The site on prefoldin subunit 2 poses a mixed chemical problem. One part is helical, with leucines and a valine lying beside glutamates. The other is made of strands and loops, where greasy side chains sit among basic ones and exposed backbone. A binder has to cover the nonpolar surface without stranding the polar groups next to it.

The target sequence is: MSSSSGSTSKAAAASSARPSDQELTQTYNTMKSELSQLAQKIGELETEADEHTLVIDTLTPLDPDRKCFRLVGGVLVERTVKEVLPALKTNQEGIKTVTLQLVQKYKSKEDEFNAFQRKYNIQVRQ

The starting design, a helical minibinder of 85 residues, is: MSLRERYEAVLARHLRIIRRVGREMAELADLMERIARRASVDDLAQLALMAREMASGSPEELRRYYEEYRRAVERFKERVEEENQ

Here is the predicted structure of the unmutated complex.
């Protein structure tokens, strides 16, 4: 009876040897920190997009030739509403695109974190 | 919240970042707040945009361009005062 520890080997191969409590805590904190940083960046970008909407909506009904100012490389440049609006809309589209990319990354990382917690039976602390 | 109050909140958020850079930028932020009290909503929107653009810079960039920023804000102040007369 030279059986390998087949059932035990299968479980160990499927789950790997359990990392130390120190390693699990470090991985938990790292994943939690990554999610927190992503959530913060997403919130900042959403706020920035909302600020762009506010300015765009304020400027849109104005005279296209009304004077506006843009800060370009440390220099305040006099522009018109018709010149500023396209730049603001382009910036907003870029912000929204990056936001969507980060939301997708957040969801993927959240799934990884949840799987990690289930795999090692880690209780959620609040 | 009124449109003016929304812009005041946007401005305040970015000026808080600017103030942390140092004394000169804090004085500039104070000037921008004084202008905001007298500005139309349209001019307040532009002031909030300027503050956002400044706040996106590094502390080094803000110190480097301080004189340019101060000069720009002073020109903006003159425009606002002319409109109020």

All structures and binding effects here are computed predictions, and none comes from a bench experiment. In the starting model, the binder's helix 1 lies against the helical part of the site, helix 4 meets the strand region, and helix 3 spans both. Each round alters the parent, meaning the best design so far.

Round 1 is L3->A/Y69->I. The binder's L3, in helix 1, touches target L54, while its Y69, in helix 4, rests against target L71 and G74. Computed binding goes down, and the pair is dropped. A3 has no lasting contact and I69 only grazes target G74 and L76, although binder A45 and L49 now reach target T58 and V55, respectively. Both changes shrink a side chain, so lost nonpolar coverage is a plausible cause, but the blame can't be divided between them.

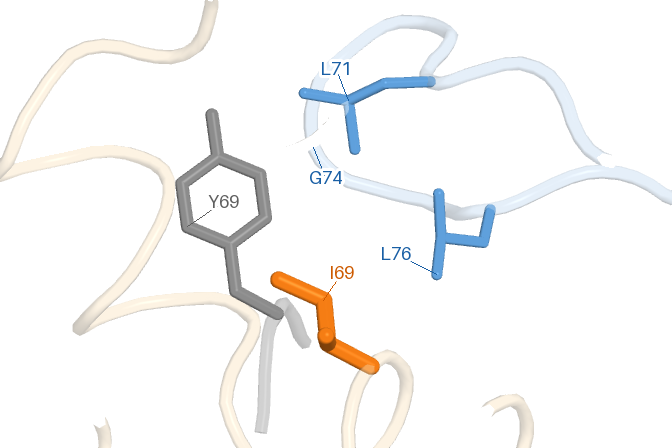
Y69->I beside target L71, G74 and L76, with the old side chain in gray, the new one in orange and target residues in blue. Each close-up shows one of several predicted models, with close polar atoms joined by dashes; the text goes by what most predictions agree on, which may be fewer bonds.

Round 2 makes Q46->R in helix 3, where the glutamine touches target C68 and hydrogen bonds to the backbone of target F69. Predicted affinity stays about level, so the parent stands. The arginine still meets C68 and bonds to the backbone of target K67 instead, but it brings a positive charge near target R66. Contacts shift elsewhere too, and binder E53 loses its salt bridge to target R70. The gains and losses may simply cancel.

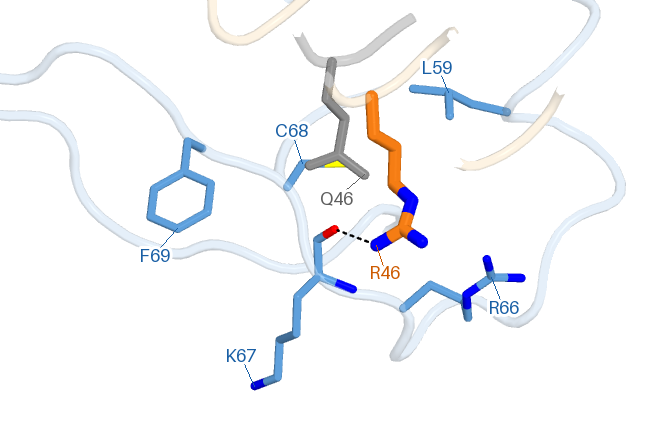
Q46->R with target R66, K67, C68 and F69.

Round 3 tries S40->N, at a binder loop position with no steady target contact. Predicted affinity falls sharply, and the serine stays. The variant can't be placed on the target with any confidence, so contacts offer no explanation. A serine just ahead of a helix often caps it, and this one may help set up helix 3, but that is a guess.

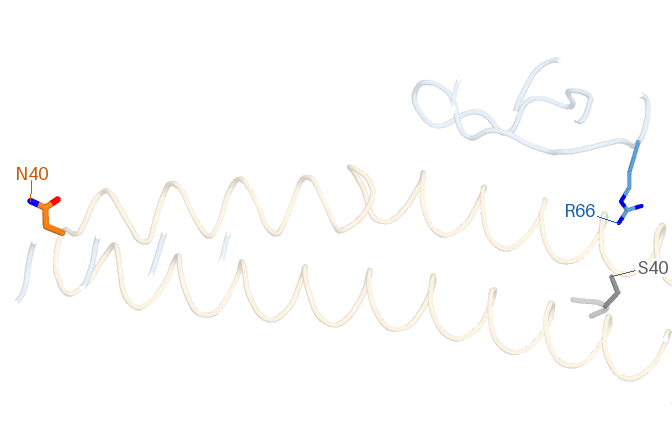
S40->N near target R66, with the variant laid onto the parent's pose.

In round 4 the change is E53->L. This helix 3 glutamate forms a salt bridge with target R70 and a hydrogen bond to the backbone of target L71. Computed binding goes down, and the change is discarded. The leucine lies against target R70, L71 and L76, while binder M54 and Y69 lose touch with L71. Leucine can neither pair with a charge nor satisfy a backbone NH through its side chain, and its nonpolar contact apparently doesn't make up for that.

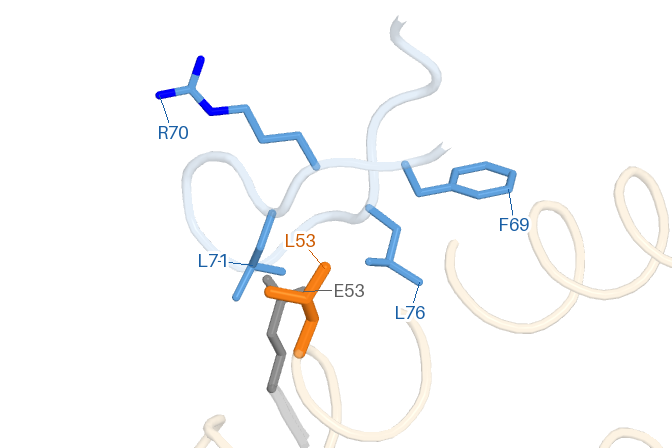
E53->L among target F69, R70, L71 and L76.

Round 5 is Q46->M, again replacing the glutamine that meets target C68 and the F69 backbone. There is little movement in predicted affinity, and the starting design remains the parent. The methionine sits against target L59 and C68, with some reshuffling of the binder's other contacts. Giving up a hydrogen bond for more nonpolar contact looks like an even trade here.

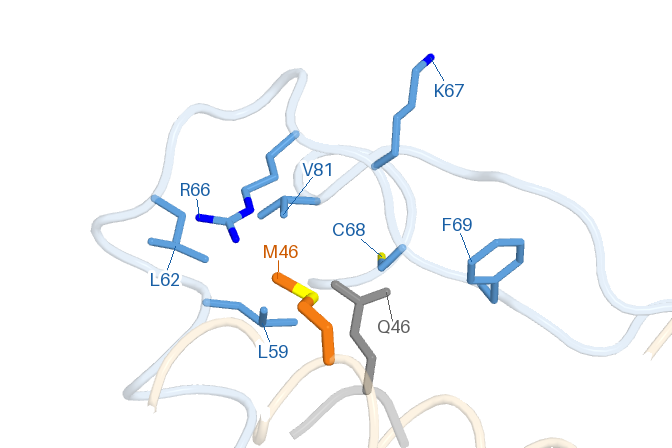
Q46->M with nearby target residues, including L59, C68 and F69.

Round 6 makes Y7->F in helix 1. The tyrosine lies across target L54, V55 and T58, hydrogen bonding to T58 and to the backbone of L54 and V55. Predicted affinity rises, and this becomes the parent. The phenylalanine covers the same residues with no hydrogen bonds. Backbone groups within a helix already have partners, so the hydroxyl probably earns too little to repay its removal from water, leaving the ring as the useful part.

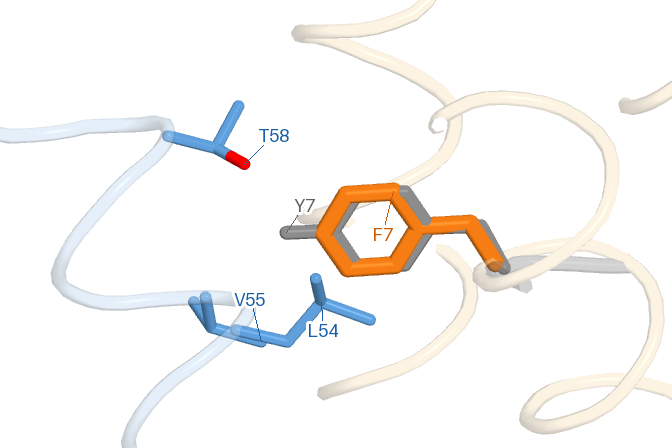
Y7->F against target L54, V55 and T58.

Round 7 brings R52->M in helix 3, where the arginine touches target E48 and H52 and forms a salt bridge with E48. Computed binding goes up, and M52 is carried forward with F7. The methionine settles against target E51 and H52. Elsewhere, binder A45, E53 and Y65 gain contact with target T58, R70 and G74, respectively, while binder D42 loses a salt bridge to target R66. Exposed ion pairs are often worth little, and a slimmer, neutral side chain may let helix 3 seat better.

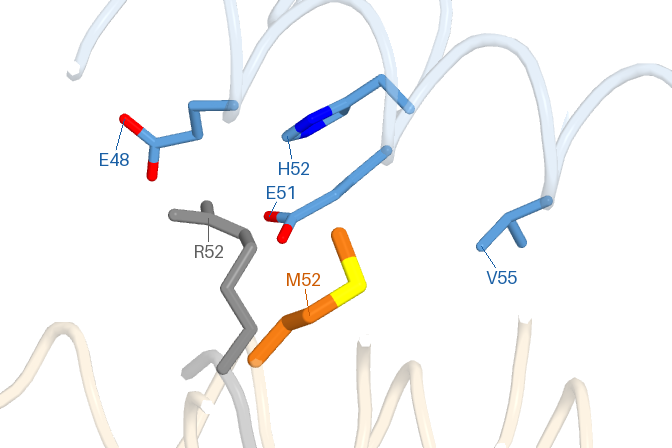
R52->M beside target E48, E51, H52 and V55.

Round 8 tests M50->Q, at a helix 3 position that leans on target F69. Predicted affinity is essentially unchanged, and the methionine is retained. The glutamine only brushes target F69 and L71, and binder Y65 picks up target G73. That suggests close contact from position 50 isn't essential in this parent.

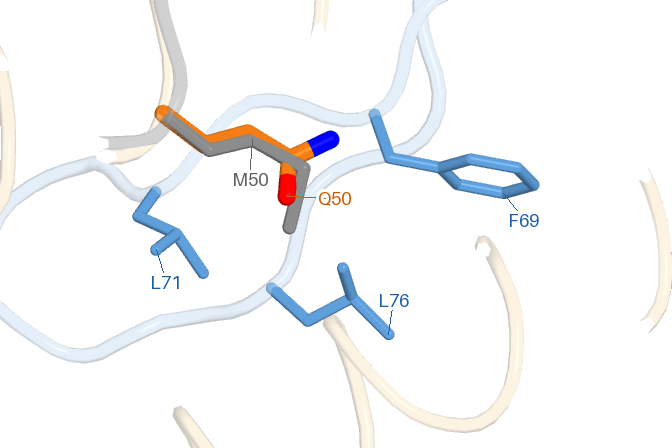
M50->Q with target F69, L71 and L76.

Round 9 is L3->I, replacing the helix 1 leucine that touches target L54. Computed binding holds steady, and the parent is kept. The isoleucine makes only glancing contact with target L54 and T58. Snug contact here therefore seems dispensable, which hints that position 69 matters more in round 1, though isoleucine is a milder change than alanine.

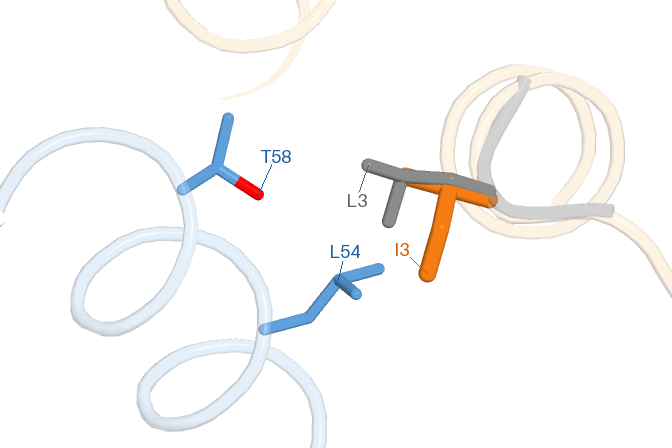
L3->I near target L54 and T58.

In round 10, V10->A trims a helix 1 side chain that rests on target E51. Predicted affinity hardly moves, so the valine stays. The alanine still reaches E51, and binder D42 regains its salt bridge with target R66. A methyl group appears to be enough at this spot.

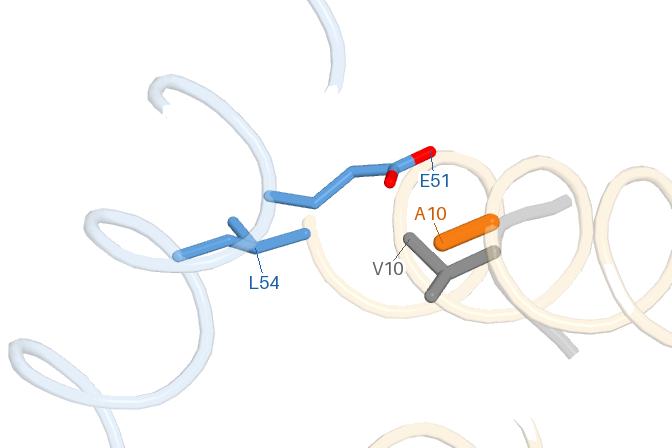
V10->A next to target E51 and L54.

Round 11 makes Y65->N in helix 4, where the tyrosine lies against G74 in a target loop. Computed binding is about the same, and the parent stands. The asparagine also touches G74, so the contact evidently doesn't require an aromatic ring.

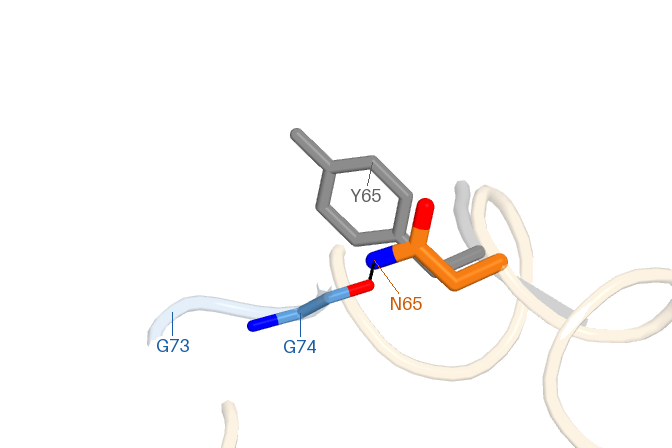
Y65->N beside target G73 and G74.

Round 12 tries Y65->R on the same tyrosine over target G74. Predicted affinity stays level, and the change isn't kept. The arginine shifts to target G73 and hydrogen bonds to its backbone. Among other adjustments, binder Q46 bonds to the target F69 backbone and binder D43 loses a salt bridge to target R66, so the new interactions may be offset by lost ones.

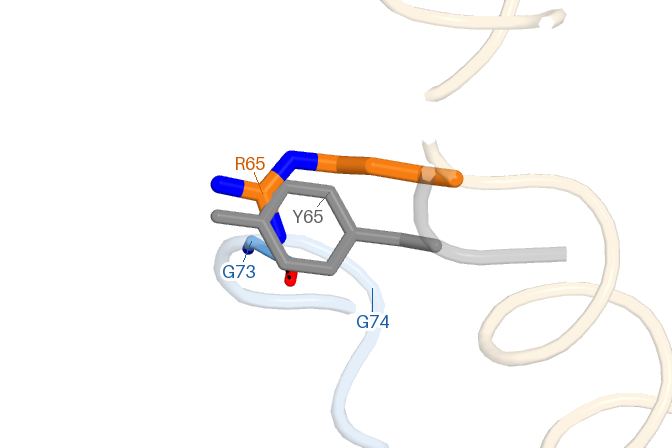
Y65->R beside target G73 and G74.

Round 13, Y65->W, puts a larger ring in place of that tyrosine at target G74. Computed binding shows no real change, and the parent is again retained. The tryptophan touches G74 and finds no further partner. Glycine has no side chain, so extra bulk probably has little to cover.

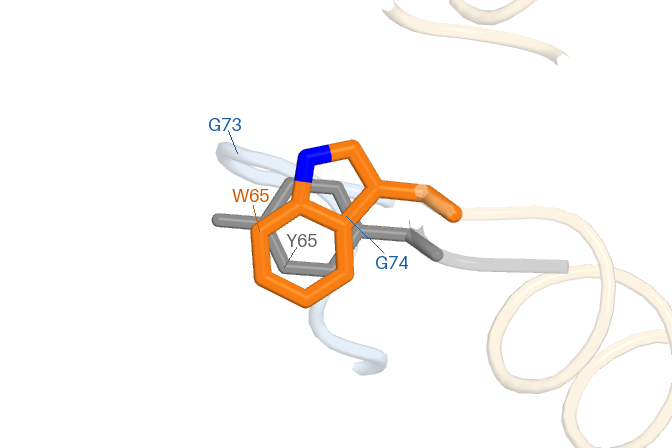
Y65->W beside target G73 and G74.

Round 14 is F76->R, at a helix 4 position whose ring meets target F69. Predicted affinity falls, and the phenylalanine stays. The arginine finds no stable partner, and binder Y69 and A72 lose contact with target L71 and L76, respectively. The likely reading is that the aromatic pairing helps hold helix 4 against the greasy face of the strands, where a charged group is a poor substitute.

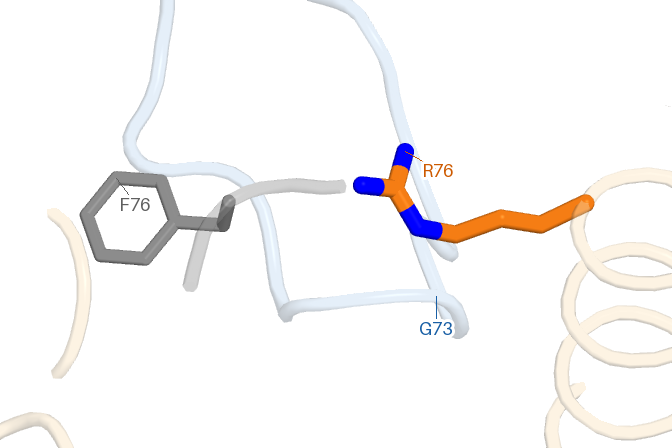
F76->R with target G73, the parent binder laid onto the new pose.

Round 15 combines E61->V/Y65->N in helix 4. The glutamate has no steady target contact, and the tyrosine touches target G74. Computed binding goes up, and both changes join the parent. V61 skims target G74, N65 hydrogen bonds to the G74 backbone, and binder A72 gains contact with target F69. Since Y65->N alone is neutral on the same parent, E61->V makes the difference, either by itself or in concert with the asparagine. Perhaps removing the charge lets this end of the helix settle against the target loop.

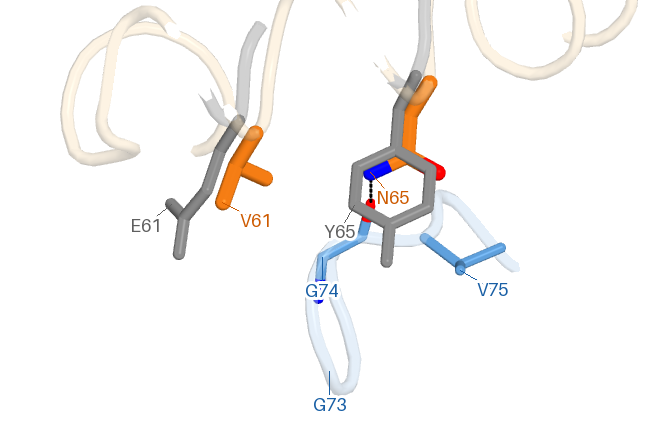
E61->V/Y65->N with target G73, G74 and V75.

Round 16 makes G57->Q in the binder loop after helix 3, where the glycine has no lasting contact with the target. Predicted affinity rises, and the glutamine is carried forward. It reaches target L71, while binder M50 gains target L76 and binder N65 gains target V75. The added side chain plausibly extends the cover over L71, with its amide free to stay near water.

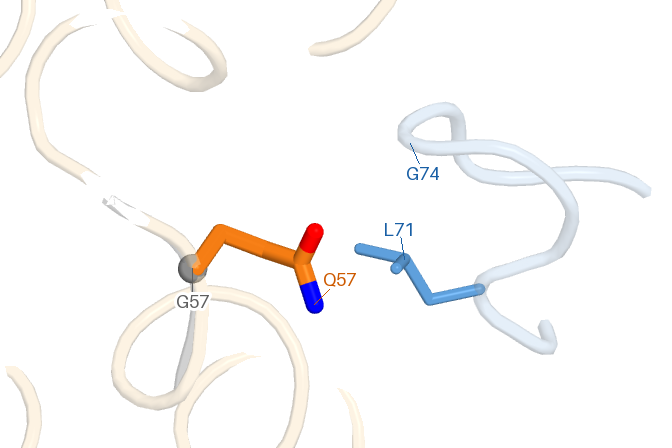
G57->Q near target L71 and G74.

Round 17 tries Q46->M on this newer parent, in which the glutamine touches target C68. Computed binding is about unchanged, and the glutamine stays. The methionine meets target L59, R66 and C68, and binder D42 pairs with R66, but binder L49 loses target V55. As in round 5, broader contact from this position brings no clear predicted benefit.

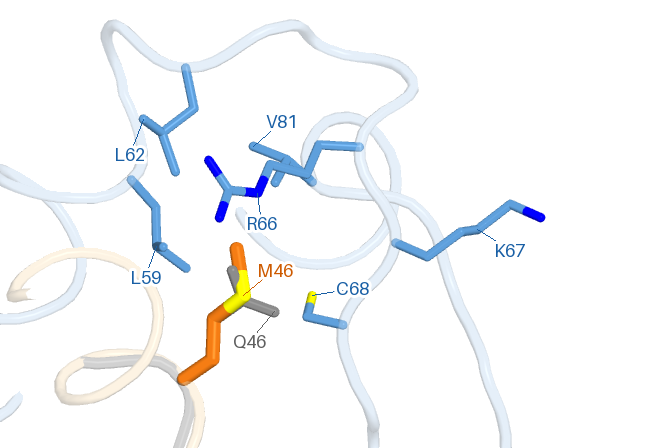
Q46->M with nearby target residues, including L59, R66 and C68.

The best design overall is the one from round 16, carrying Y7->F/R52->M/G57->Q/E61->V/Y65->N. Its predicted affinity is far above that of the start, and its interface is modelled with confidence.

Its sequence is: MSLRERFEAVLARHLRIIRRVGREMAELADLMERIARRASVDDLAQLALMAMEMASQSPEVLRRNYEEYRRAVERFKERVEEENQ

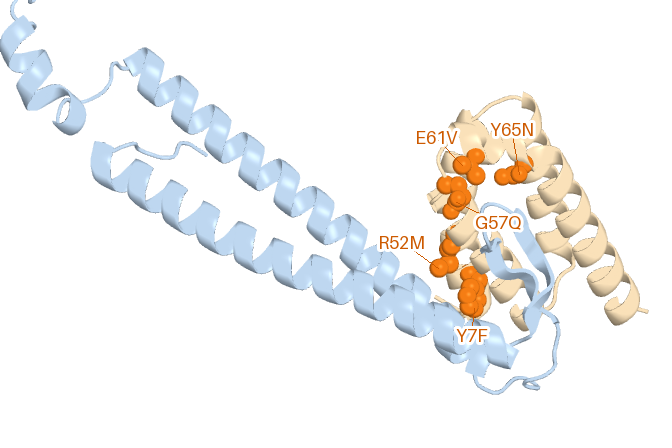
The whole final complex, with the target in pale blue, the binder in pale orange and the side chains that differ from the start as orange spheres.

On the helical part of this target, the predictions favor nonpolar side chains at binder positions 7 and 52: phenylalanine over target L54, V55 and T58, and methionine against target E51, H52 and V55. Binder R13 and H14 supply polar partners for E51, though neither is varied. Along the strands, the predictions favor a glutamate at binder position 53 for target R70 and the L71 backbone, an aromatic ring at 76 for target F69, and probably the tyrosine at 69. Near the target loop, they favor a glutamine at 57 reaching target L71, and a valine at 61 together with an asparagine at 65 facing target G74.

Binder positions 3, 10, 46, 50 and 65 tolerate the single changes tried, with no clear predicted gain. The things to avoid, by these predictions, are trading the polar contacts of E53 for a greasy side chain, putting a charged residue such as arginine at 76, shrinking positions 3 and 69 together, and swapping the loop serine at 40 for asparagine, even though that serine makes no steady contact with the target.